# Tuning a nanobody against a Sphingomonas nuclease

The target is a nuclease from Sphingomonas, or possibly one domain of it. The site consists mostly of strands and loops, with a little helix, and mixes hydrophobic and charged side chains.

Target sequence: MAATPAVATCIDPDRVVSRRAEGDDAIRFVMLDGTHYLNRIGAACPGMARADAAGALIIEKKGARLCRGDFVRAARPGDPGVPCVLGKFEAVPADGTGR

Starting nanobody (VHH): QVQLVETGGGLVQPGGSLRLSCTASGFTSGIRGMRWVRQAPGKGLEWLSGISSDGSYTTYADSVKGRFTISRDNAKNTLYLQMNSLQPDDTAVYFCAALHWFEVSPNIIIWLPDYWGQGTQVTVSS

The predicted pose of the binder on its target:
Amino acid sequence: MAATPAVATCIDPDRVVSRRAEGDDAIRFVMLDGTHYLNRIGAACPGMARADAAGALIIEKKGARLCRGDFVRAARPGDPGVPCVLGKFEAVPADGTGR
Amino acid sequence: QVQLVETGGGLVQPGGSLRLSCTASGFTSGIRGMRWVRQAPGKGLEWLSGISSDGSYTTYADSVKGRFTISRDNAKNTLYLQMNSLQPDDTAVYFCAALHWFEVSPNIIIWLPDYWGQGTQVTVSS
């Protein structure tokens, strides 16, 4: 396996093949190379898990990549959601779900 | 709305080959990276291979590297998996899945739930 950083400040959204909320306080990003990054949201972000299945995640980037410090919100019809903040992207073991 | 449909599964002898297709229909402009995943009887999902939106970058799980080839033809909205040297351990339901997001302005992404197909059965048996 190529040297994948244990912690990344930014990831390229075009290199993501899957993303999945883990509760209301983290997002798992699966990268094209099979790396799993877990991004722990600074504070619990209400509605994150529900938006993963049935709503939308709105991400406000400052540049071309998804980075620590970018805003994320879980939006639904009639509820724009509260802005939460992306943390670092930490490499973690695959969780065995295959998603 | 987008629908993914896998085809090409079936029964094949060990050492044989199959080519799976996954065709997207509907409003496909938001489809980004795509991947193949399988589920063997009594087991969880196993990620197999992924491909970037434009097809320029591909990756494979170690268990299939060298035997399986992912590709996509965006003009046909179709994802492929060429499977060679099939063995009984490859018996599974094979699913395609796609990331679904839009850039609504230079700095704002709307990221919607992934699309999943219903799966196609592959059985490798004498």
């Amino acid at each position: 396996m190529a040297a994948t950083p244990a912690v990344a400040t930014c990831i390229d959204p075009d290199r993501v093949v899957s993303r999945r909320a883990e509760g209301d306080d983290a997002i798992r990003f699966v990268m094209l190379d099979g790396t799993h990054y877990l991004n722990r949201i600074g504070a619990a972000c209400p509605g994150m898990a529900r938006a993963d299945a049935a709503g939308a995640l709105i991400i406000e980037k400052k540049g071309a990549r998804l980075c620590r410090g970018d805003f994320v919100r879980a939006a639904r019809p009639g509820d724009p959601g509260v802005p939460c903040v992306l943390g670092k992207f930490e490499a973690v073991p695959a969780d065995g779900t295959g998603r | 709305q987008v629908q993914l449909v896998e085809t090409g599964g079936g029964l094949v002898q060990p050492g044989g080959s199959l080519r799976l297709s996954c065709t997207a229909s509907g409003f496909t402009s938001g489809i980004r990276g795509m991947r193949w995943v399988r589920q063997a009887p009594g087991k969880g999902l196993e990620w197999l291979s992924g491909i970037s939106s434009d097809g320029s970058y591909t990756t494979y799980a170690d268990s299939v590297k060298g035997r399986f080839t992912i590709s996509r033809d965006n003009a046909k909205n179709t994802l492929y998996l060429q499977m060679n040297s099939l063995q009984p351990d490859d018996t599974a339901v094979y699913f395609c899945a796609a990331l679904h997001w839009f850039e609504v302005s230079p700095n704002i992404i709307i990221w919607l739930p992934d699309y999943w197909g219903q799966g196609t059965q592959v059985t490798v048996s004498s």

Nothing here is measured in a lab: both structures and outcomes are computed predictions. Numbering runs sequentially along each chain and follows no antibody scheme. Every replacement is in the binder, and each design is built on and compared with the best so far, which I call the template.

## 1. S52N

Predicted affinity increases with S52N, relative to the starting nanobody. The CDR2 serine only grazes target D14 and L32, whereas the longer asparagine rests against D14 and hydrogen bonds to it. Binder S53 also gains hydrogen bonds to D14. Together these probably outweigh the approach of binder D54 to that same acidic residue. This design becomes the template.

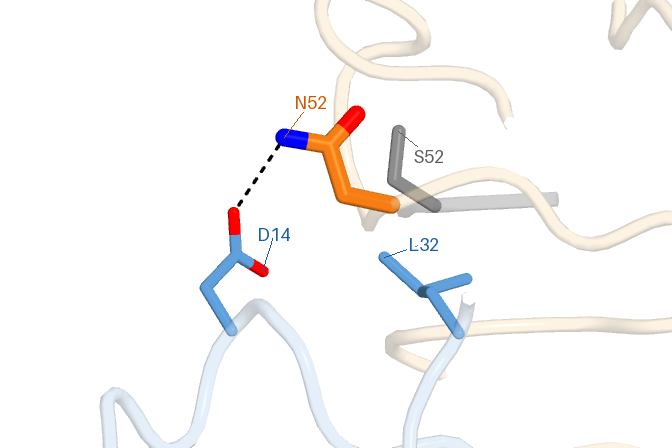
S52N beside target D14 and L32, with the old side chain gray, the new one orange and target residues blue. Here and below, any dashes link polar atoms that lie close in one sampled model; a bond that most other predictions lack is treated as absent in the text.

## 2. L99N

L99N is predicted to strengthen binding. The CDR3 leucine lies against target V16, V17 and S18. Asparagine gives up S18 but keeps the valines and hydrogen bonds to the V16 backbone, while binder W101 gains a bond to the backbone of target P13. An amide may fit better because it can satisfy backbone polar groups, which leucine cannot. N99 joins the template.

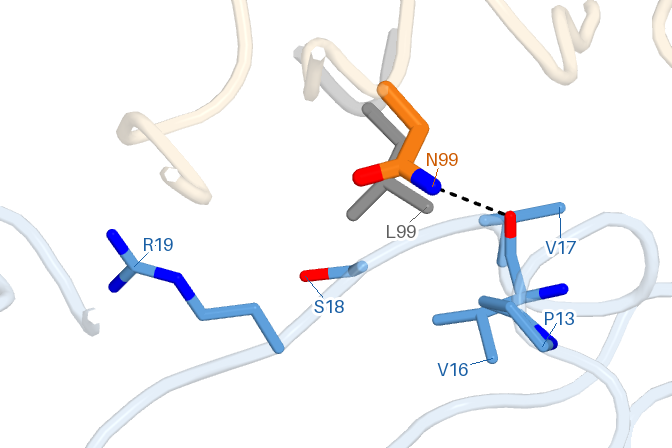
L99N with target P13, V16, V17, S18 and R19.

## 3. M34V, N107S and W111V

Modelled binding under M34V, N107S and W111V is severely impaired. In CDR3, W111 nestles among target P13, V16, R19, F29, L57, I59 and L66, and valine reaches only R19, L57 and I59. Binder position 34 remains marginal, and S107 keeps the backbone bond to target K61 while losing the snug fit against it. The lost tryptophan ring is the likeliest cause, though it is not isolated here. The template stays.

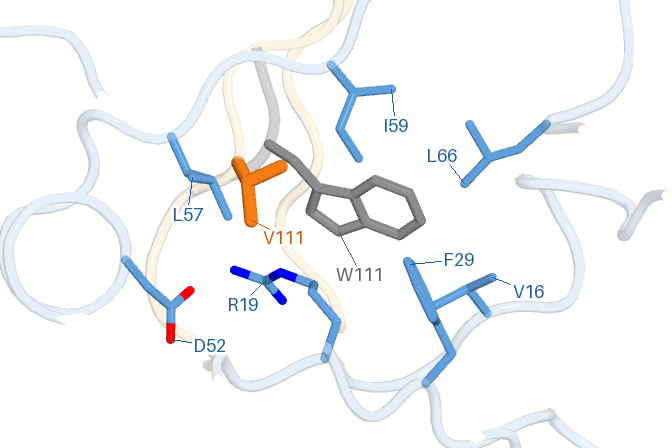
W111V among target V16, R19, F29, L57, I59 and L66.

## 4. W111D

With W111D alone, the predicted association deteriorates sharply. Aspartate keeps the backbone hydrogen bonds to target R19 and L57 and even adds a salt bridge to R19. However, the ring's hydrophobic contacts disappear, and an ion pair apparently cannot pay for leaving that greasy patch uncovered. The template keeps W111.

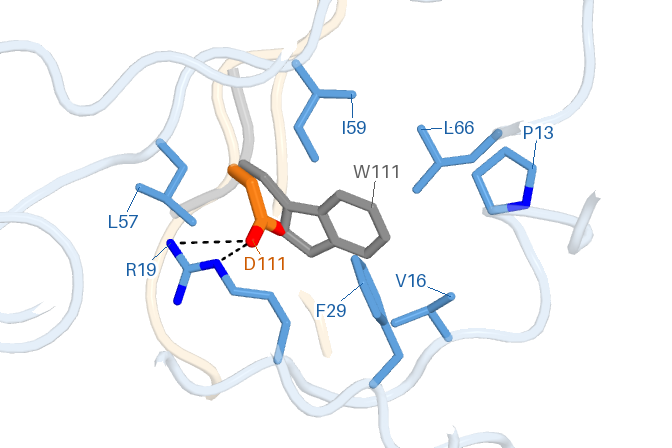
W111D with target R19, F29, L57, I59 and their neighbors.

## 5. Y57D, P113W and D114I

Y57D, P113W and D114I render the binder far less sticky in the prediction. In CDR2, D57 trades the tyrosine's close fit against target R15 for a salt bridge. In CDR3, W113 meets target A53, and I114 cannot keep the hydrogen bond to target S18. Binder R35 and W101 also lose their bonds to the target backbone. Removing proline while adding bulk may disturb the loop, but blame cannot be assigned, and all three are dropped.

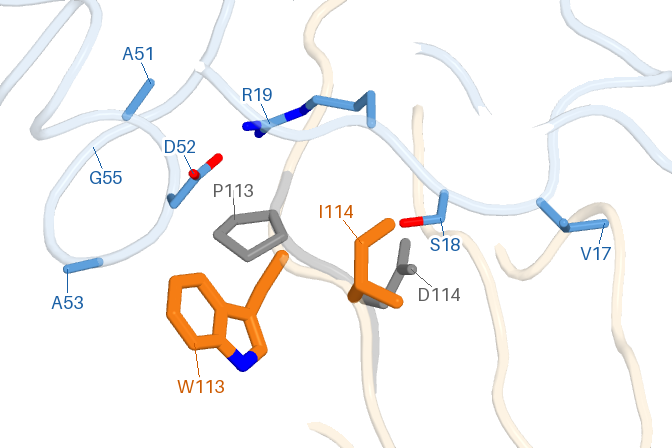
P113W and D114I near target S18, R19, D52 and A53.

## 6. S53A

Computed affinity is about maintained following S53A. The CDR2 serine hydrogen bonds to target D14 through both backbone and side chain, while alanine makes no stable contact. The bond from binder W101 to target P13 goes too. These bonds therefore look dispensable here, but with no gain the template keeps serine.

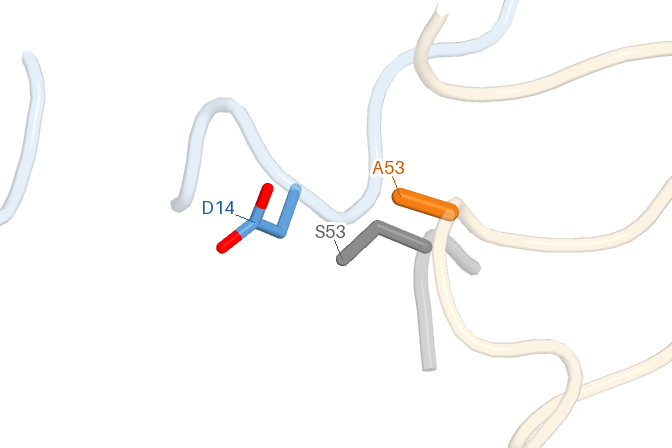
S53A next to target D14.

## 7. R35L, N52D and D114N

R35L, N52D and D114N are together predicted to weaken binding. L35 in CDR1 still touches target V17 but cannot bond to its backbone. D52 loses the hydrogen bond to target D14, and N114 shifts its bond from target S18 to the R19 backbone. Offering D14 an acid in place of a donor is a plausible cost, though the other replacements may contribute. None is kept.

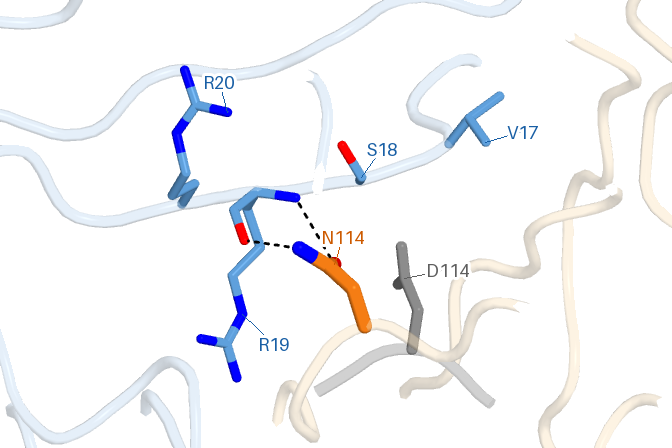
D114N alongside target V17, S18, R19 and R20.

## 8. S53E, T59V and L112N

Predicted binding is impaired under S53E, T59V and L112N. E53 swaps hydrogen bonds to target D14 for a nearby negative charge, and binder N52 loosens against D14. V59 in CDR2 still meets target L32 and D33 but lacks the hydroxyl that bonds to the L32 backbone. Binder position 112 stays peripheral. Since alanine is tolerated at 53, repulsion is a better suspect than the missing serine bonds. The template is unchanged.

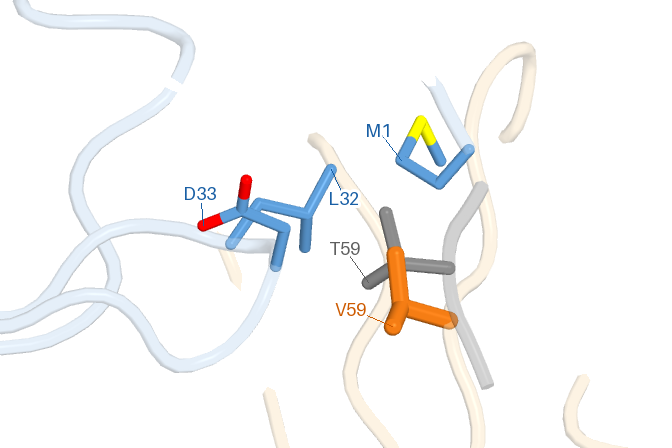
T59V with target M1, L32 and D33.

## 9. R35I, T59L and N99H

With R35I, T59L and N99H, the modelled association deteriorates greatly, and the design is discarded. The binder cannot be placed reliably, so there are no new contacts to read. In the template, these side chains hydrogen bond to the backbone of target V17, L32 and V16 respectively, and disturbing them all at once may be too much.

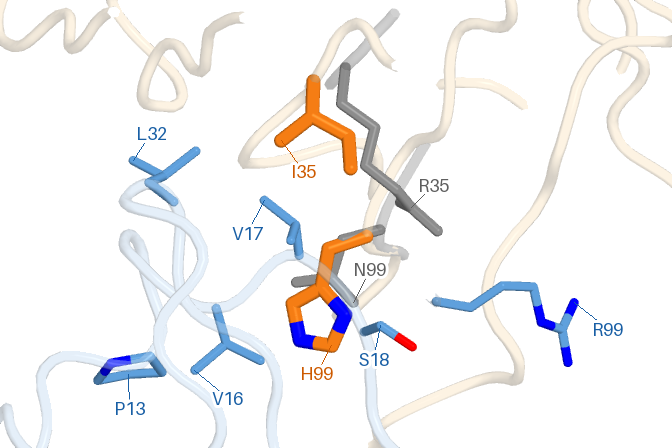
N99H and R35I with target V16, V17, S18 and L32.

## 10. S53R, N99D and W111G

S53R, N99D and W111G are expected to leave the binder much less sticky. Again no trustworthy arrangement emerges. Glycine removes the ring that covers the target's hydrophobic patch, which could be enough given design 4. D99 also lacks asparagine's donor group, and the effect of arginine near target D14 cannot be separated out. The template stands.

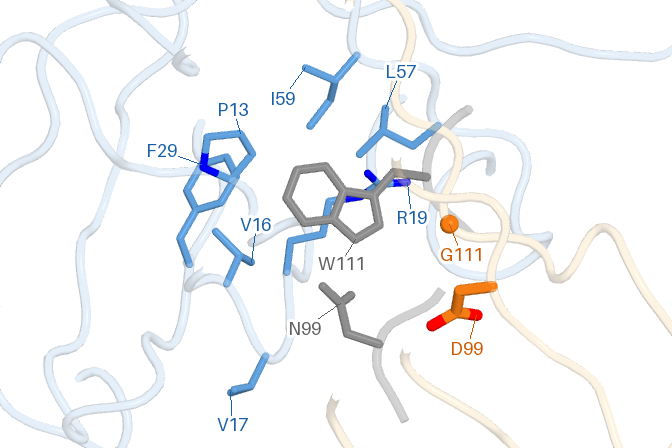
W111G and N99D with target V16, V17, R19, F29 and I59.

## 11. N107S

Predicted affinity after N107S stays level with the template. This CDR3 residue stops leaning on target K61, but their backbone hydrogen bond survives, and binder I109 picks up contact with K61. The asparagine side chain seems unnecessary, which also makes this replacement an unlikely culprit in design 3. It is not carried forward.

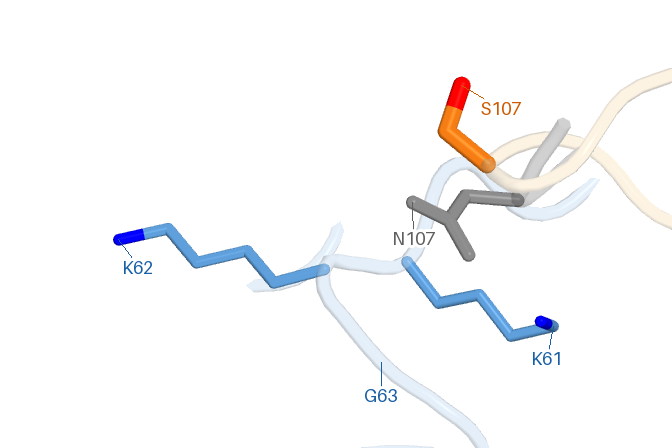
N107S beside target K61, K62 and G63.

## 12. T59D

T59D is predicted to leave binding essentially unchanged. Aspartate stays against target L32 and D33, but loses the bond to the L32 backbone and puts like charges close together. Binder Y57 gains a hydrogen bond to target R15, and binder W47 meets target G34, which may compensate. The template retains threonine.

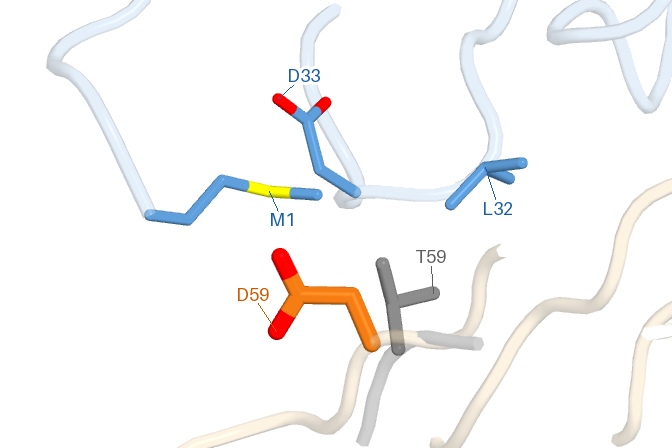
T59D near target M1, L32 and D33.

## 13. N52I, N107W and W111Q

Computed binding is heavily impaired under N52I, N107W and W111Q. With no dependable placement of the binder, only the old contacts offer clues. Isoleucine cannot hydrogen bond to target D14, tryptophan adds bulk near target K61, and glutamine is a smaller, polar substitute in the hydrophobic patch. The result fits the other designs lacking W111, and nothing is adopted.

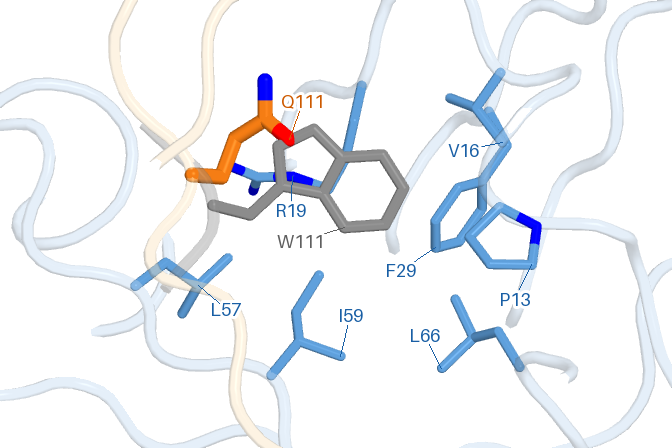
W111Q among target P13, V16, R19, F29, L57, I59 and L66.

## 14. G33A, H100Y and N107G

With G33A, H100Y and N107G, the predicted association improves. A33 in CDR1 adds a methyl group against target L32. In CDR3, position 100 has no stable target contact before or after, and G107 keeps just the backbone bond to target K61. Binder L112 also settles against target A56. Better hydrophobic contact or a more relaxed loop could explain the gain, but no replacement can claim it alone. All three enter the template.

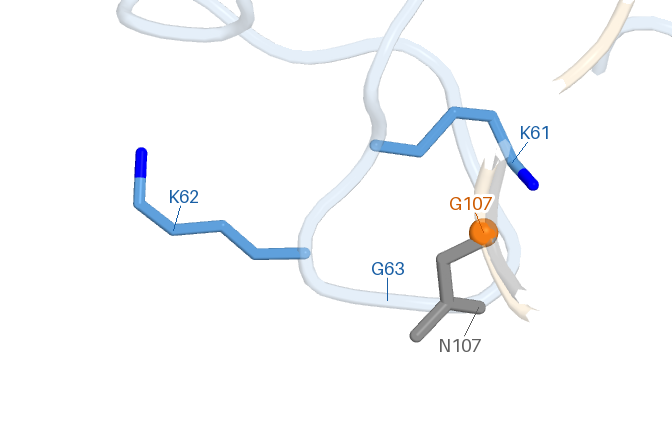
N107G with target K61, K62 and G63.

## 15. L112G

L112G makes the modelled binder less sticky than the new template. The backbone hydrogen bond to target R19 remains, but the leucine's contact with target A56 is gone. That hydrophobic contact seems useful, and glycine may also loosen CDR3 right beside W111. Leucine stays.

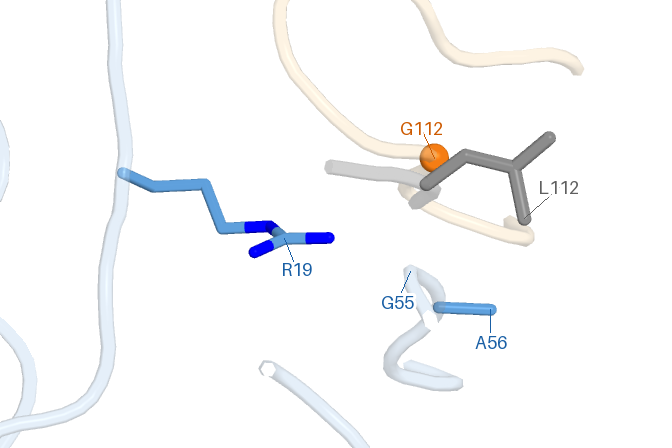
L112G near target R19, G55 and A56.

## 16. A33V

Expected affinity is roughly maintained with A33V. Alanine touches target L32, while valine also reaches D14, R15, V16 and V17. Meanwhile binder T59 slips from target D33, binder N99 eases off target V16, and binder D114 loses its bond to target S18. The extra bulk appears to redistribute contact for no net benefit, so the template keeps alanine.

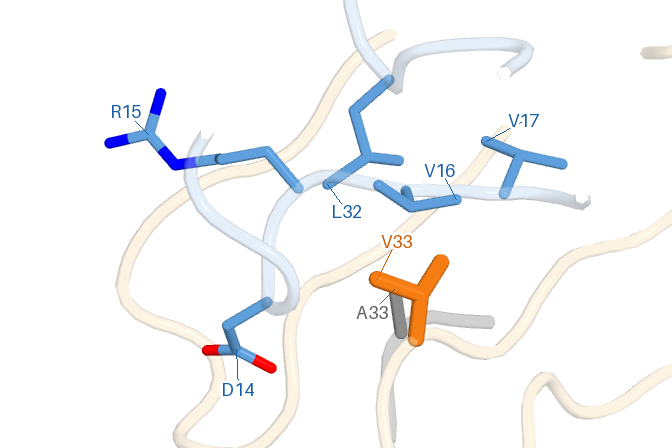
A33V with target D14, R15, V16, V17 and L32.

## 17. W101S

W101S is predicted to weaken binding. This CDR3 tryptophan lies against target P13 and bonds to its backbone, whereas serine makes no lasting contact. Binder I109 and W111 also lose their close fit with target I59 and P13 respectively, and binder D114 loses its bond to target S18. Since design 6 tolerates losing the P13 hydrogen bond, the ring's bulk is probably what matters. The replacement is dropped.

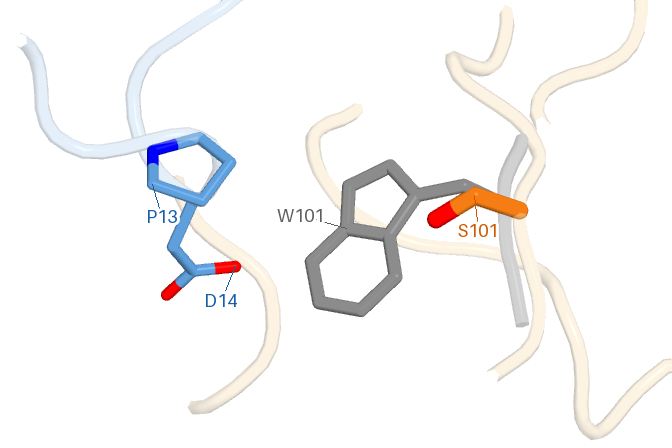
W101S beside target P13 and D14.

## What this target wants from a binder

The best overall is design 14, carrying G33A, S52N, L99N, H100Y and N107G. Its interface is confidently modelled, and its predicted binding is far better than that of the starting nanobody.

Final sequence: QVQLVETGGGLVQPGGSLRLSCTASGFTSGIRAMRWVRQAPGKGLEWLSGINSDGSYTTYADSVKGRFTISRDNAKNTLYLQMNSLQPDDTAVYFCAANYWFEVSPGIIIWLPDYWGQGTQVTVSS

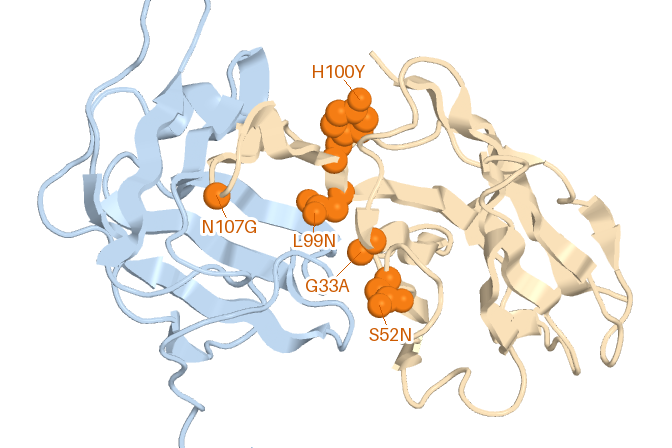
The whole final complex, with the target pale blue, the binder pale orange and side chains that differ from the start as orange spheres.

Above all, the predictions favor a large aromatic side chain at binder position 111, where tryptophan covers the target patch around V16, F29, L57, I59 and L66. They also favor keeping W101 against target P13 and L112 against target A56. The backbone of binder residues 107, 109 and 111 pairs with target K61, I59 and L57, and a small residue is enough at 107.

Along target D14 to V17, the predictions favor neutral amides at binder positions 52 and 99. Each arrives with a new hydrogen bond, although in the final complex N99 simply rests against the target valines. Alanine or valine at binder position 33 suits target L32, and binder positions 53 and 59 tolerate alanine and aspartate respectively.

The main thing to avoid is replacing binder W111, W101 or L112 with something small or polar, even when a salt bridge is on offer. Acids at binder positions 52 and 53, facing target D14, also look unfavorable, though that evidence comes only from combined replacements.